# Mutating an antibody Fv against TonB, step by step

The target was the energy transducer TonB from Parashewanella hymeniacidonis.

Target sequence: MPINAAGKFNQYWITEKDQQNTILTLKQRNLLQKHSVKVVATYLVDSNGNVYDVKITESNGEGLFAEKVKLSLQRRVYKPAKTNPNRQPVYNRSQAEFAINKK

Starting Fv, with heavy (HC) and light (LC) chains each numbered sequentially: VH: EVQLVESGGGLVQPGGSLRLSCAASGYTISYRSLNWVRQAPGKGLEWVGRIYAYDKSTQYSGKFKGRFTISADTSKNTAYLQMNSLRAEDTAVYYCARGNVDGWIAGDVWGQGTLVTVSS VL: DIQMTQSPSSLSASVGDRVTITCRSSQSLLDNNGNNLLEWYQQKPGKAPKLLIYKASSLQSGVPSRFSGSGSGTDFTLTISSLQPEDFATYYCFQNLFPPLTFGQGTKVEIK

Here is the predicted structure of the unmutated complex.
């Protein structure tokens, strides 16, 4: 039975695979020139370290980054932390942030 | 000025259905989350569910999942609560509330509420 | 589900009194960034709730400074430092950490 591990997520699961697409659409780039974008999501990590049930809960990105965040989380793979020998499934709440760095 | 106005409440028989509306003005509903919260007469507040209207992501209290459905029509800047198989215990004032963009606040703006009465 | 328990269920107080309301959650409300996702709302009869406090201790814009929030993890407190006539209302704590989002049962503050 999954538990809510917010605030203690790293005691249960450690990122093993994280594939992020850094290509931005023109609309996404234009918005980032105005302000950074945050996307809040919830998701389940199962006993195998795979991500399920990704839901966007809030953003200041006018929806432009929702699919990017969903795809990134769906492709992420976790391994159990040393403190999680029983592979406890957990719910997590996370915030992704996007910004244009000075170059 | 940001406003939320609920409508669609009324008297309905048990087993019936009703659709509530939450019309937003002063902001674009697809850019913020929206929560439905209810309060039975003389009782406390109870979260029903929420929608992030841009991508239609919804989350519900388990008490209401399967009977209640949250949706939005971004062209009308309006969210909806479809209530089916209504029971007497669903009698309540139903509020909609806007979340903040950081996800720290579930209700920075509230509507006035709309009363649903389920009477046999 | 995260259960929220308030204490007391009701209290009577005089104008000028210091009022303390507690809220306990069945699990920690800390998020991965160290923020406590706990809100306090005020509700007067026939009116919609009004946000007072977010992130356990941050005062919402336009809320008088006599209101303050404190606590972390599972134990939280709303304090009204000097009760005013307009503060007689019901107060709710609310967790915004993880669905289903949940309110405490409420604390009614009445004039003595």
């Amino acid at each position: 039975m999954p538990i809510n591990a917010a605030g203690k997520f790293n005691q249960y699961w450690i990122t093993e695979k994280d594939q992020q697409n850094t290509i931005l659409t023109l609309k996404q780039r234009n918005l980032l020139q105005k302000h950074s974008v945050k996307v809040v999501a919830t998701y389940l990590v199962d006993s195998n370290g795979n991500v399920y049930d990704v839901k966007i809960t809030e953003s200041n990105g006018e929806g432009l980054f929702a699919e990017k965040v969903k795809l990134s989380l769906q492709r992420r793979v976790y391994k159990p932390a040393k403190t999680n020998p029983n592979r406890q499934p957990v719910y997590n709440r996370s915030q992704a942030e996007f910004a244009i760095n000075k170059k | 000025e940001v406003q939320l106005v609920e409508s669609g409440g009324g008297l309905v028989q048990p087993g019936g259905s009703l659709r509530l509306s939450c019309a937003a003005s002063g902001y674009t509903i697809s850019y913020r989350s929206l929560n439905w919260v209810r309060q039975a007469p003389g009782k406390g507040l109870e979260w029903v569910g929420r929608i992030y209207a841009y991508d239609k992501s919804t989350q519900y209290s388990g008490k209401f999942k399967g009977r209640f459905t949250i949706s939005a029509d971004t062209s009308k800047n309006t969210a909806y609560l479809q209530m089916n198989s209504l029971r007497a215990e669903d009698t309540a004032v139903y509020y909609c509330a806007r979340g903040n963009v950081d996800g720290w606040i579930a209700g920075d703006v509230w509507g006035q509420g709309t009363l649903v009465t389920v009477s046999s | 589900d995260i259960q929220m328990t308030q204490s007391p269920s009701s209290l009577s107080a005089s104008v000028g009194d210091r009022v303390t309301i507690t809220c306990r959650s069945s699990q920690s409300l800390l998020d991965n960034n160290g923020n406590n996702l706990l809100e306090w709302y005020q509700q007067k009869p026939g009116k919609a709730p009004k946000l007072l406090i977010y992130k356990a201790s941050s005062l919402q814009s336009g809320v008088p400074s006599r209101f303050s929030g404190s606590g972390s993890g599972t134990d939280f407190t709303l304090t009204i430092s000097s009760l005013q006539p307009e503060d007689f209302a019901t107060y709710y704590c609310f967790q915004n950490l993880f669905p289903p989002l949940t309110f405490g049962q409420g604390t009614k503050v009445e004039i003595k």

All structures and binding changes described here were computed predictions, not experimental observations.

## Step 1: HC G103R/LC N32Q

Once HC G103R/LC N32Q was made, the binder was predicted to grip TonB far more loosely than the starting design did. HC G103 in CDR-H3 had made no lasting contact, while LC N32 in CDR-L1 had grazed TonB G7, K8, F9, N92 and R93. The mutant could not be placed reliably on the target, and neither mutation could be blamed individually. Both were dropped.

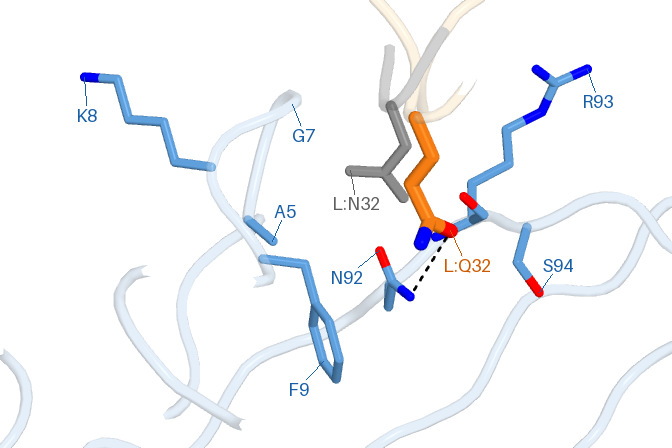
LC N32Q is shown near TonB G7, K8, N92 and R93, with the old side chain gray, the new one orange and target residues blue. Throughout, dashed lines are the polar contacts of just the one model drawn; the text goes by what most predictions agree on, which may be fewer bonds.

## Step 2: LC P99R

For LC P99R, the predicted consequence was much worse binding. This CDR-L3 proline had only brushed TonB T42, yet arginine left no credible binding arrangement. Proline may have shaped the loop, or arginine may have lacked room. The proline stayed.

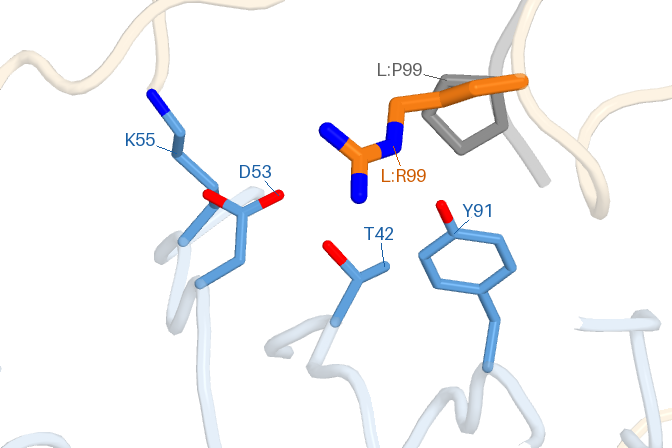
LC P99R is overlaid on the earlier pose near TonB T42, D53, K55 and Y91.

## Step 3: LC L37N/F98I

LC L37N/F98I left the modelled hold far looser than that of the starting design. LC L37 in CDR-L1 had rested against TonB R93, and LC F98 in CDR-L3 against TonB N4, T42, Y91, N92 and R93. The mutant's placement was uncertain, but losing an aromatic ring and a hydrophobic neighbor together plausibly undermined this patch. The pair was discarded.

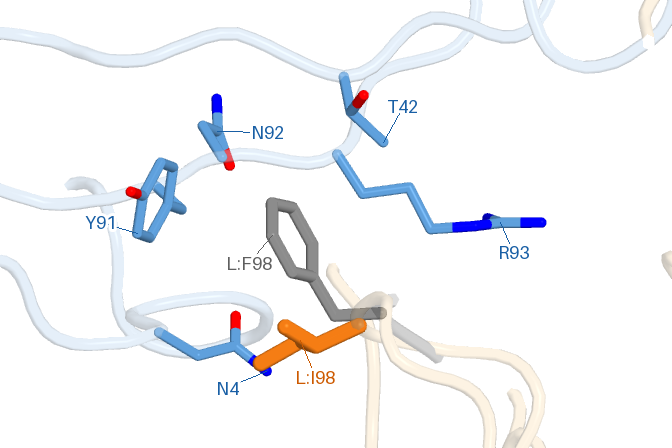
LC F98I is overlaid on the earlier pose among TonB N4, T42, Y91, N92 and R93.

## Step 4: HC Y52R

The check on HC Y52R flagged predicted affinity as sharply down. The CDR-H2 tyrosine had lain along the TonB strand at I56, E58 and S59. Arginine yielded no dependable complex despite the nearby glutamate, suggesting that charge could not substitute for packing here. Tyrosine was retained.

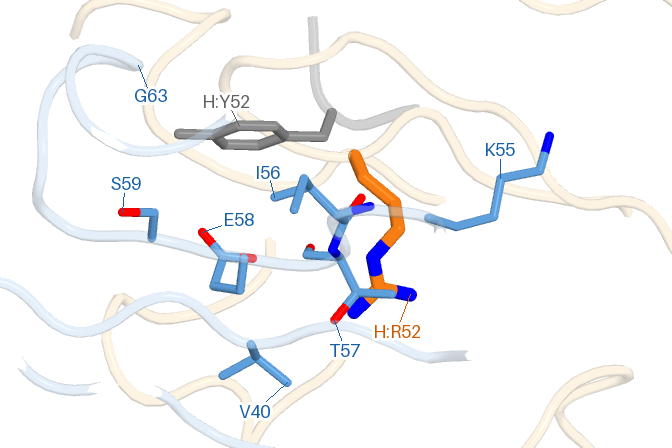
HC Y52R is overlaid on the earlier pose beside TonB I56, T57, E58 and S59.

## Step 5: LC N32R

As a result of LC N32R, computed affinity decreased greatly. Asparagine had sat lightly between the TonB loop around G7 and the strand around R93, whereas the arginine mutant found no convincing fit. Its length, or its positive charge near TonB K8 and R93, may have interfered. The starting design remained the best so far.

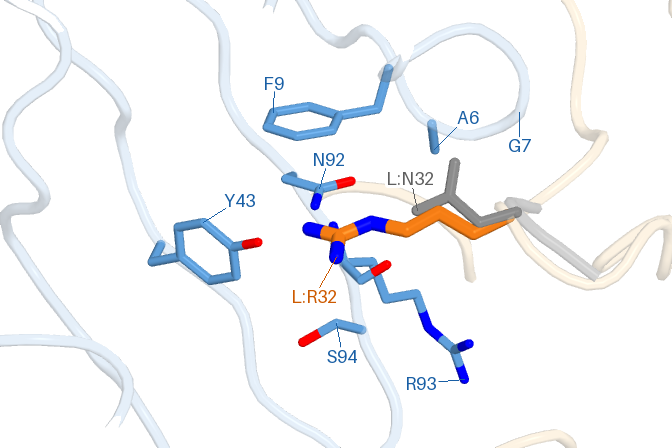
LC N32R is overlaid on the earlier pose near TonB G7, F9, N92 and R93.

## Step 6: HC D55Y

Once HC D55Y was made, the binder was predicted to grip more tightly. The CDR-H2 aspartate had formed a salt bridge with TonB K70. Tyrosine instead packed against TonB I56 and the helical A66 and hydrogen-bonded to the backbone of TonB E67. Covering this nonpolar surface was probably worth more than the charge pair.

Elsewhere, HC D102 gained contacts with TonB K38 and Q95, and LC N32 with TonB S94, while HC Y52 and V101 lost their packing against TonB S59. The mutation was carried forward.

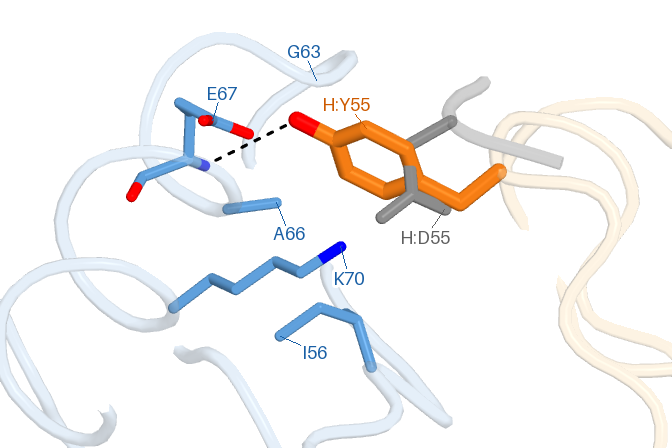
HC D55Y is shown with TonB I56, A66, E67 and K70.

## Step 7: HC Y31Q/G99R

With HC Y31Q/G99R, modelled binding worsened relative to the best design so far. In CDR-H1, HC Y31 had leaned on TonB E62, whereas glutamine merely skimmed TonB S59. In CDR-H3, HC R99 turned a faint contact with TonB E58 into a salt bridge but approached the like charge of TonB R93. HC S33 and Y55 also each lost a hydrogen bond. These costs may have outweighed the gains, and the pair was rejected.

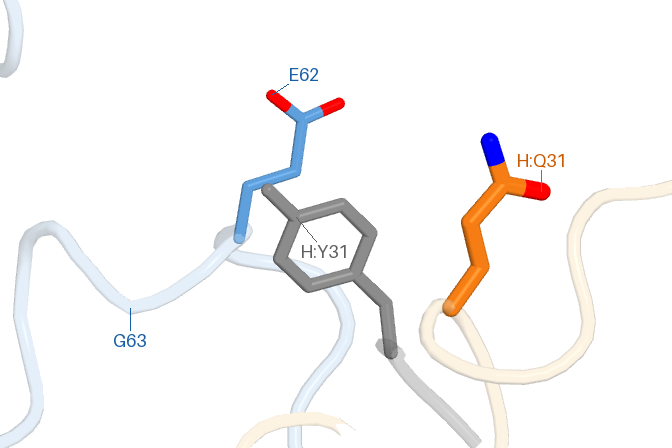
HC Y31Q is shown near TonB E62 and G63.

## Step 8: HC Q59I/V101Q

HC Q59I/V101Q made the predicted hold much looser. HC Q59 in CDR-H2 had hydrogen-bonded to TonB T42 and packed against TonB K55, while HC V101 in CDR-H3 had met TonB N60. Isoleucine's side chain cannot hydrogen-bond, and glutamine is longer and more polar than valine, so either could have hurt. No trustworthy structure emerged, and neither was kept.

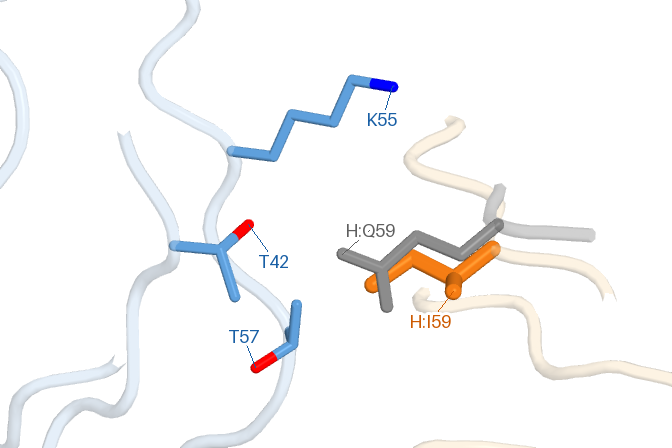
HC Q59I is shown with TonB T42, K55 and T57.

## Step 9: HC I105P

Assessment of HC I105P put computed affinity far down. The isoleucine had no persistent target contact and the mutant could not be positioned reliably, so contacts did not explain the loss. Proline restricts the backbone and may have distorted CDR-H3. It was dropped.

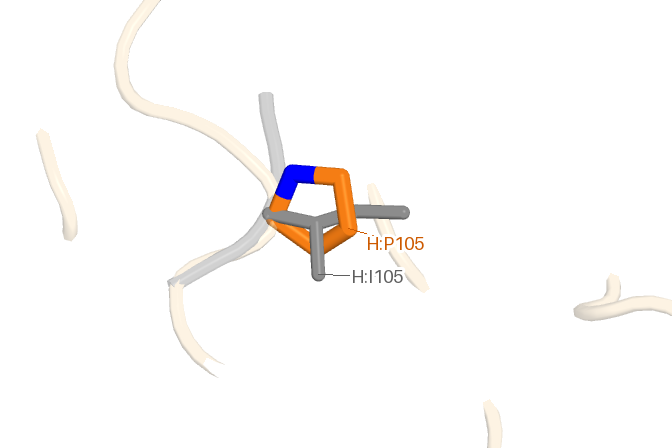
HC I105P is overlaid on the earlier pose, with no TonB residue close enough to draw.

## Step 10: HC W104N

As a result of HC W104N, predicted affinity increased. The bulky CDR-H3 tryptophan had only grazed TonB K38 and Q95. Asparagine hydrogen-bonded to that glutamine, suggesting that a small amide suited this polar surface better.

HC R50 also shifted from TonB T57 to a salt bridge with TonB E58. HC S33 traded its backbone hydrogen bond to that glutamate for packing, and HC Y55 lost its bond to TonB E67. HC D55Y/W104N became the best design so far.

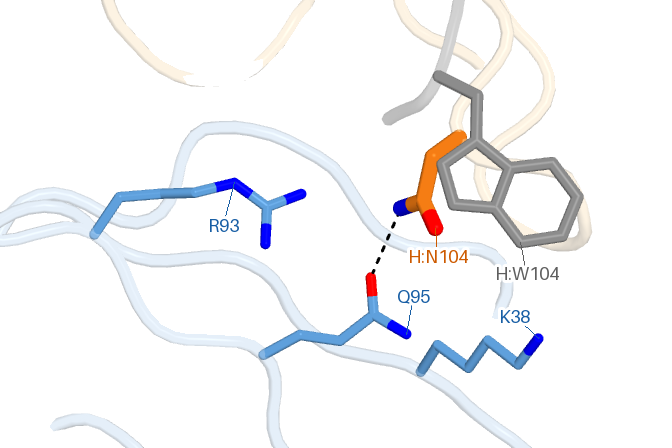
HC W104N is shown with TonB K38, R93 and Q95.

## Step 11: HC G103L/LC P99R

Once HC G103L/LC P99R was introduced, the expected grip became far looser. Neither original residue had steadily touched TonB, and the mutant had no well-defined pose. LC P99R was the likelier cause, having done similar damage alone. The pair was set aside.

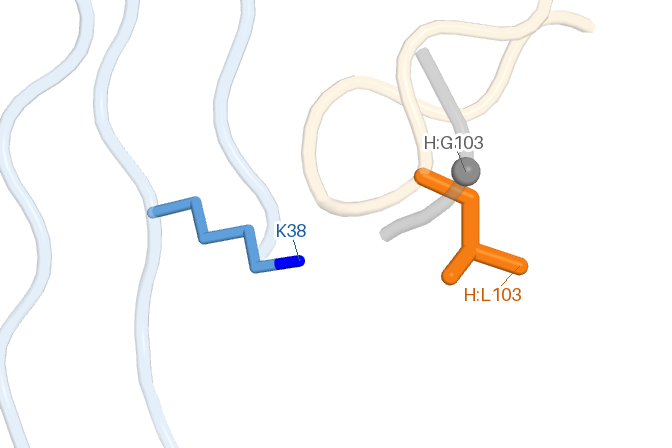
HC G103L is overlaid on the earlier pose near TonB K38.

## Step 12: LC Q27V

In the case of LC Q27V, predicted binding held about level. The CDR-L1 glutamine had hydrogen-bonded to the backbone of TonB N4 and A6, while valine only brushed TonB A6 and K8. Those bonds apparently added little, perhaps because water could replace them. The mutation was not adopted.

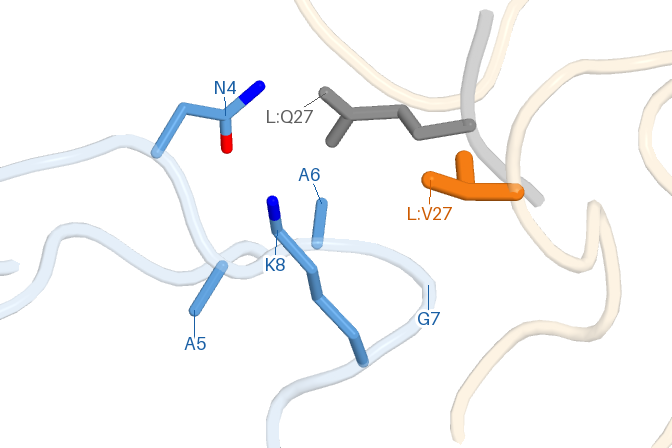
LC Q27V is shown beside TonB N4 through K8.

## Step 13: HC G99S

HC G99S left the modelled hold much as it was. Serine added a hydrogen bond to TonB E58 where glycine had no stable contact, but HC S33 switched its own bond from that glutamate to the backbone of TonB T57. The exchange may have brought no net gain, and glycine stayed.

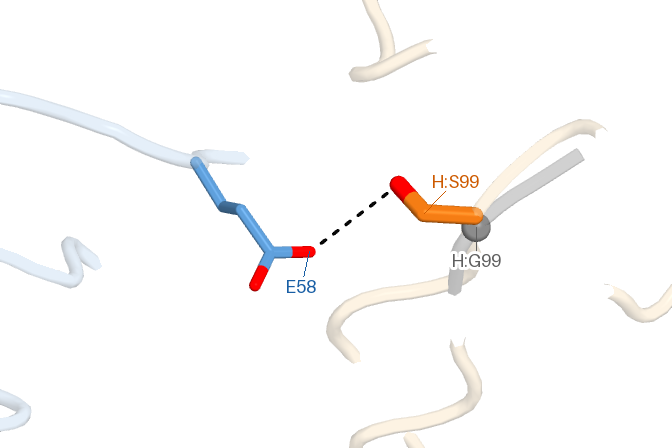
HC G99S is shown with TonB E58.

## Step 14: HC Y52L

The check on HC Y52L showed predicted affinity essentially flat. Tyrosine had covered TonB T57, E58 and S59, and leucine covered TonB I56, T57 and E58. HC R50 lost its salt bridge, while HC S33 and Q59 gained hydrogen bonds. Set beside the arginine result, this suggested a need for uncharged bulk, with the ring optional. Tyrosine was kept.

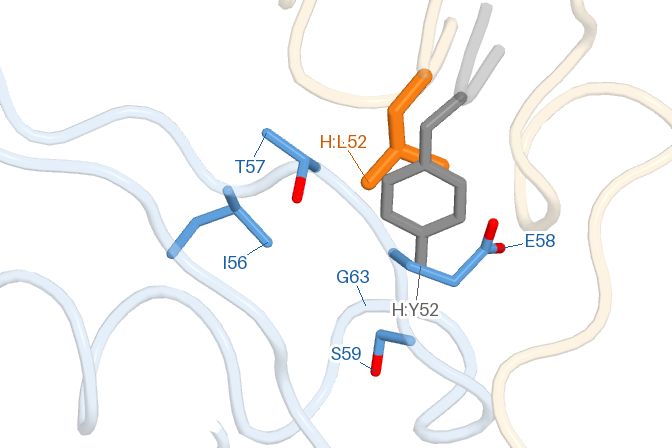
HC Y52L is shown along TonB I56 through S59.

## Step 15: HC D102Q

Following HC D102Q, computed affinity stayed about the same. This CDR-H3 residue lost its hydrogen bond to TonB N60 but kept the one from its own backbone to TonB K38. The negative charge therefore seemed dispensable, although glutamine offered no advantage and was not carried forward.

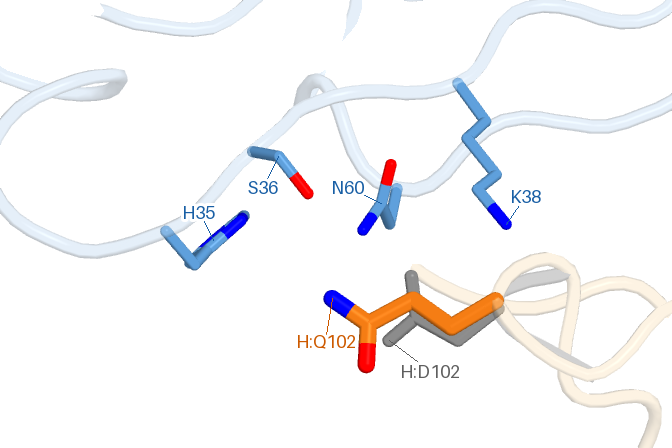
HC D102Q is shown near TonB K38 and N60.

## Step 16: HC Y31L/G103L

Once HC Y31L/G103L was made, the binder was predicted to grip more tightly than the best design so far. HC L31 only skimmed TonB S59 and E62, giving up tyrosine's packing against the latter. HC L103, like glycine, made no lasting contact. Elsewhere, LC L97 gained packing against TonB R93, and HC V101 lost it against TonB K38.

These contacts did not readily explain the gain, which may have come from altered loop shape. Neither mutation could be credited alone, and both were kept.

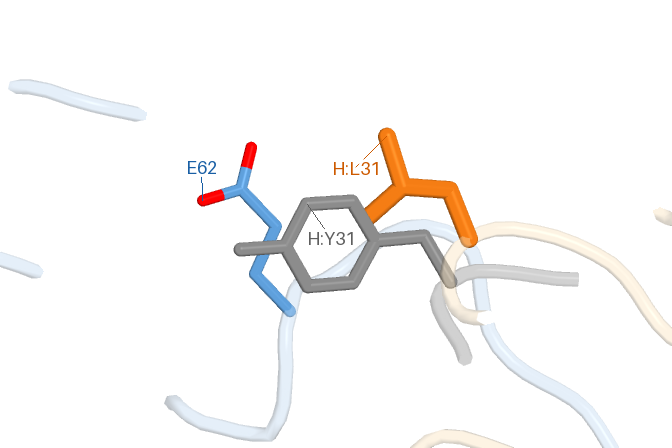
HC Y31L is shown with TonB E62.

## Step 17: LC P99R

When LC P99R was tried on this updated design, predicted binding worsened greatly. Proline had no steady hold on TonB, yet arginine again left the complex without a reliable arrangement, consistent with a constraint of loop shape or space. It was rejected.

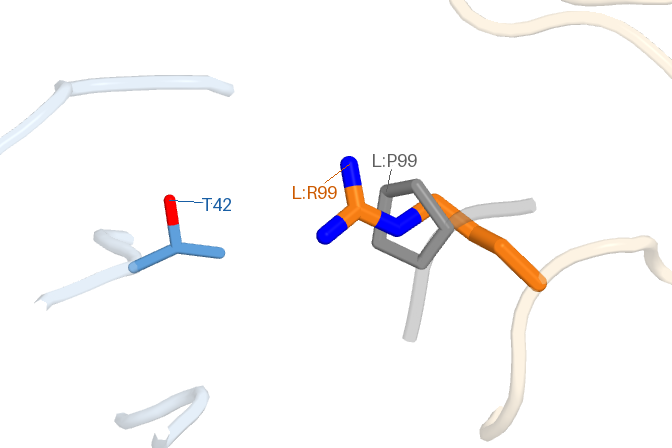
LC P99R is shown near TonB T42.

## The resulting design: HC Y31L/D55Y/G103L/W104N

The best design overall carried HC Y31L/D55Y/G103L/W104N with an unchanged LC. It was predicted to bind far better than the start, through a confidently modelled interface.

Final sequence: VH: EVQLVESGGGLVQPGGSLRLSCAASGYTISLRSLNWVRQAPGKGLEWVGRIYAYYKSTQYSGKFKGRFTISADTSKNTAYLQMNSLRAEDTAVYYCARGNVDLNIAGDVWGQGTLVTVSS VL: DIQMTQSPSSLSASVGDRVTITCRSSQSLLDNNGNNLLEWYQQKPGKAPKLLIYKASSLQSGVPSRFSGSGSGTDFTLTISSLQPEDFATYYCFQNLFPPLTFGQGTKVEIK

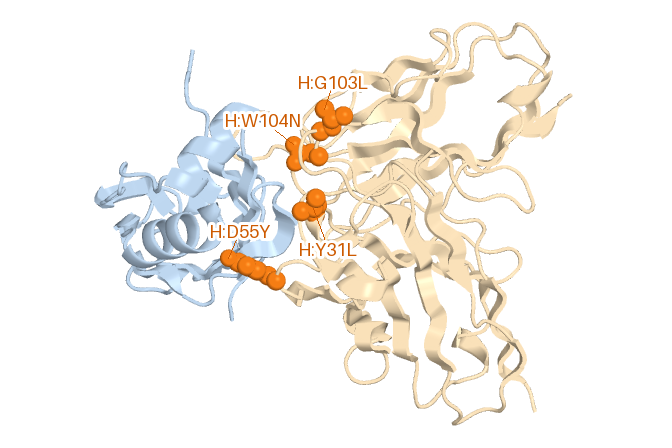
The whole complex is shown with TonB pale blue, the binder pale orange and the mutated side chains as orange spheres.

## What TonB wanted from a binder

The predictions favored uncharged bulk along the TonB I56–S59 strand and nearby helix: tyrosine at HC 55, and tyrosine or leucine at HC 52. TonB E58 was held by the hydroxyl of HC S33 and the positive charge of HC R50, with HC V101 packed alongside. Near TonB Q95, a small amide at HC 104 was preferred to a large ring. Leucines at HC 31 and 103 were favored as a pair, despite little direct contact.

On the LC side, the favored designs kept the aromatic F98 against TonB N4, T42 and Y91–R93, with hydrophobic LC L97 and acidic LC D31 also engaging TonB R93.

The predictions argued against arginine at HC 52, LC 32 or LC 99, proline at HC 105, and the pairs LC L37N/F98I, HC Q59I/V101Q and HC Y31Q/G99R. Sparse contact did not make a position safe to mutate, so they favored keeping LC N32, LC P99 and HC I105 in place.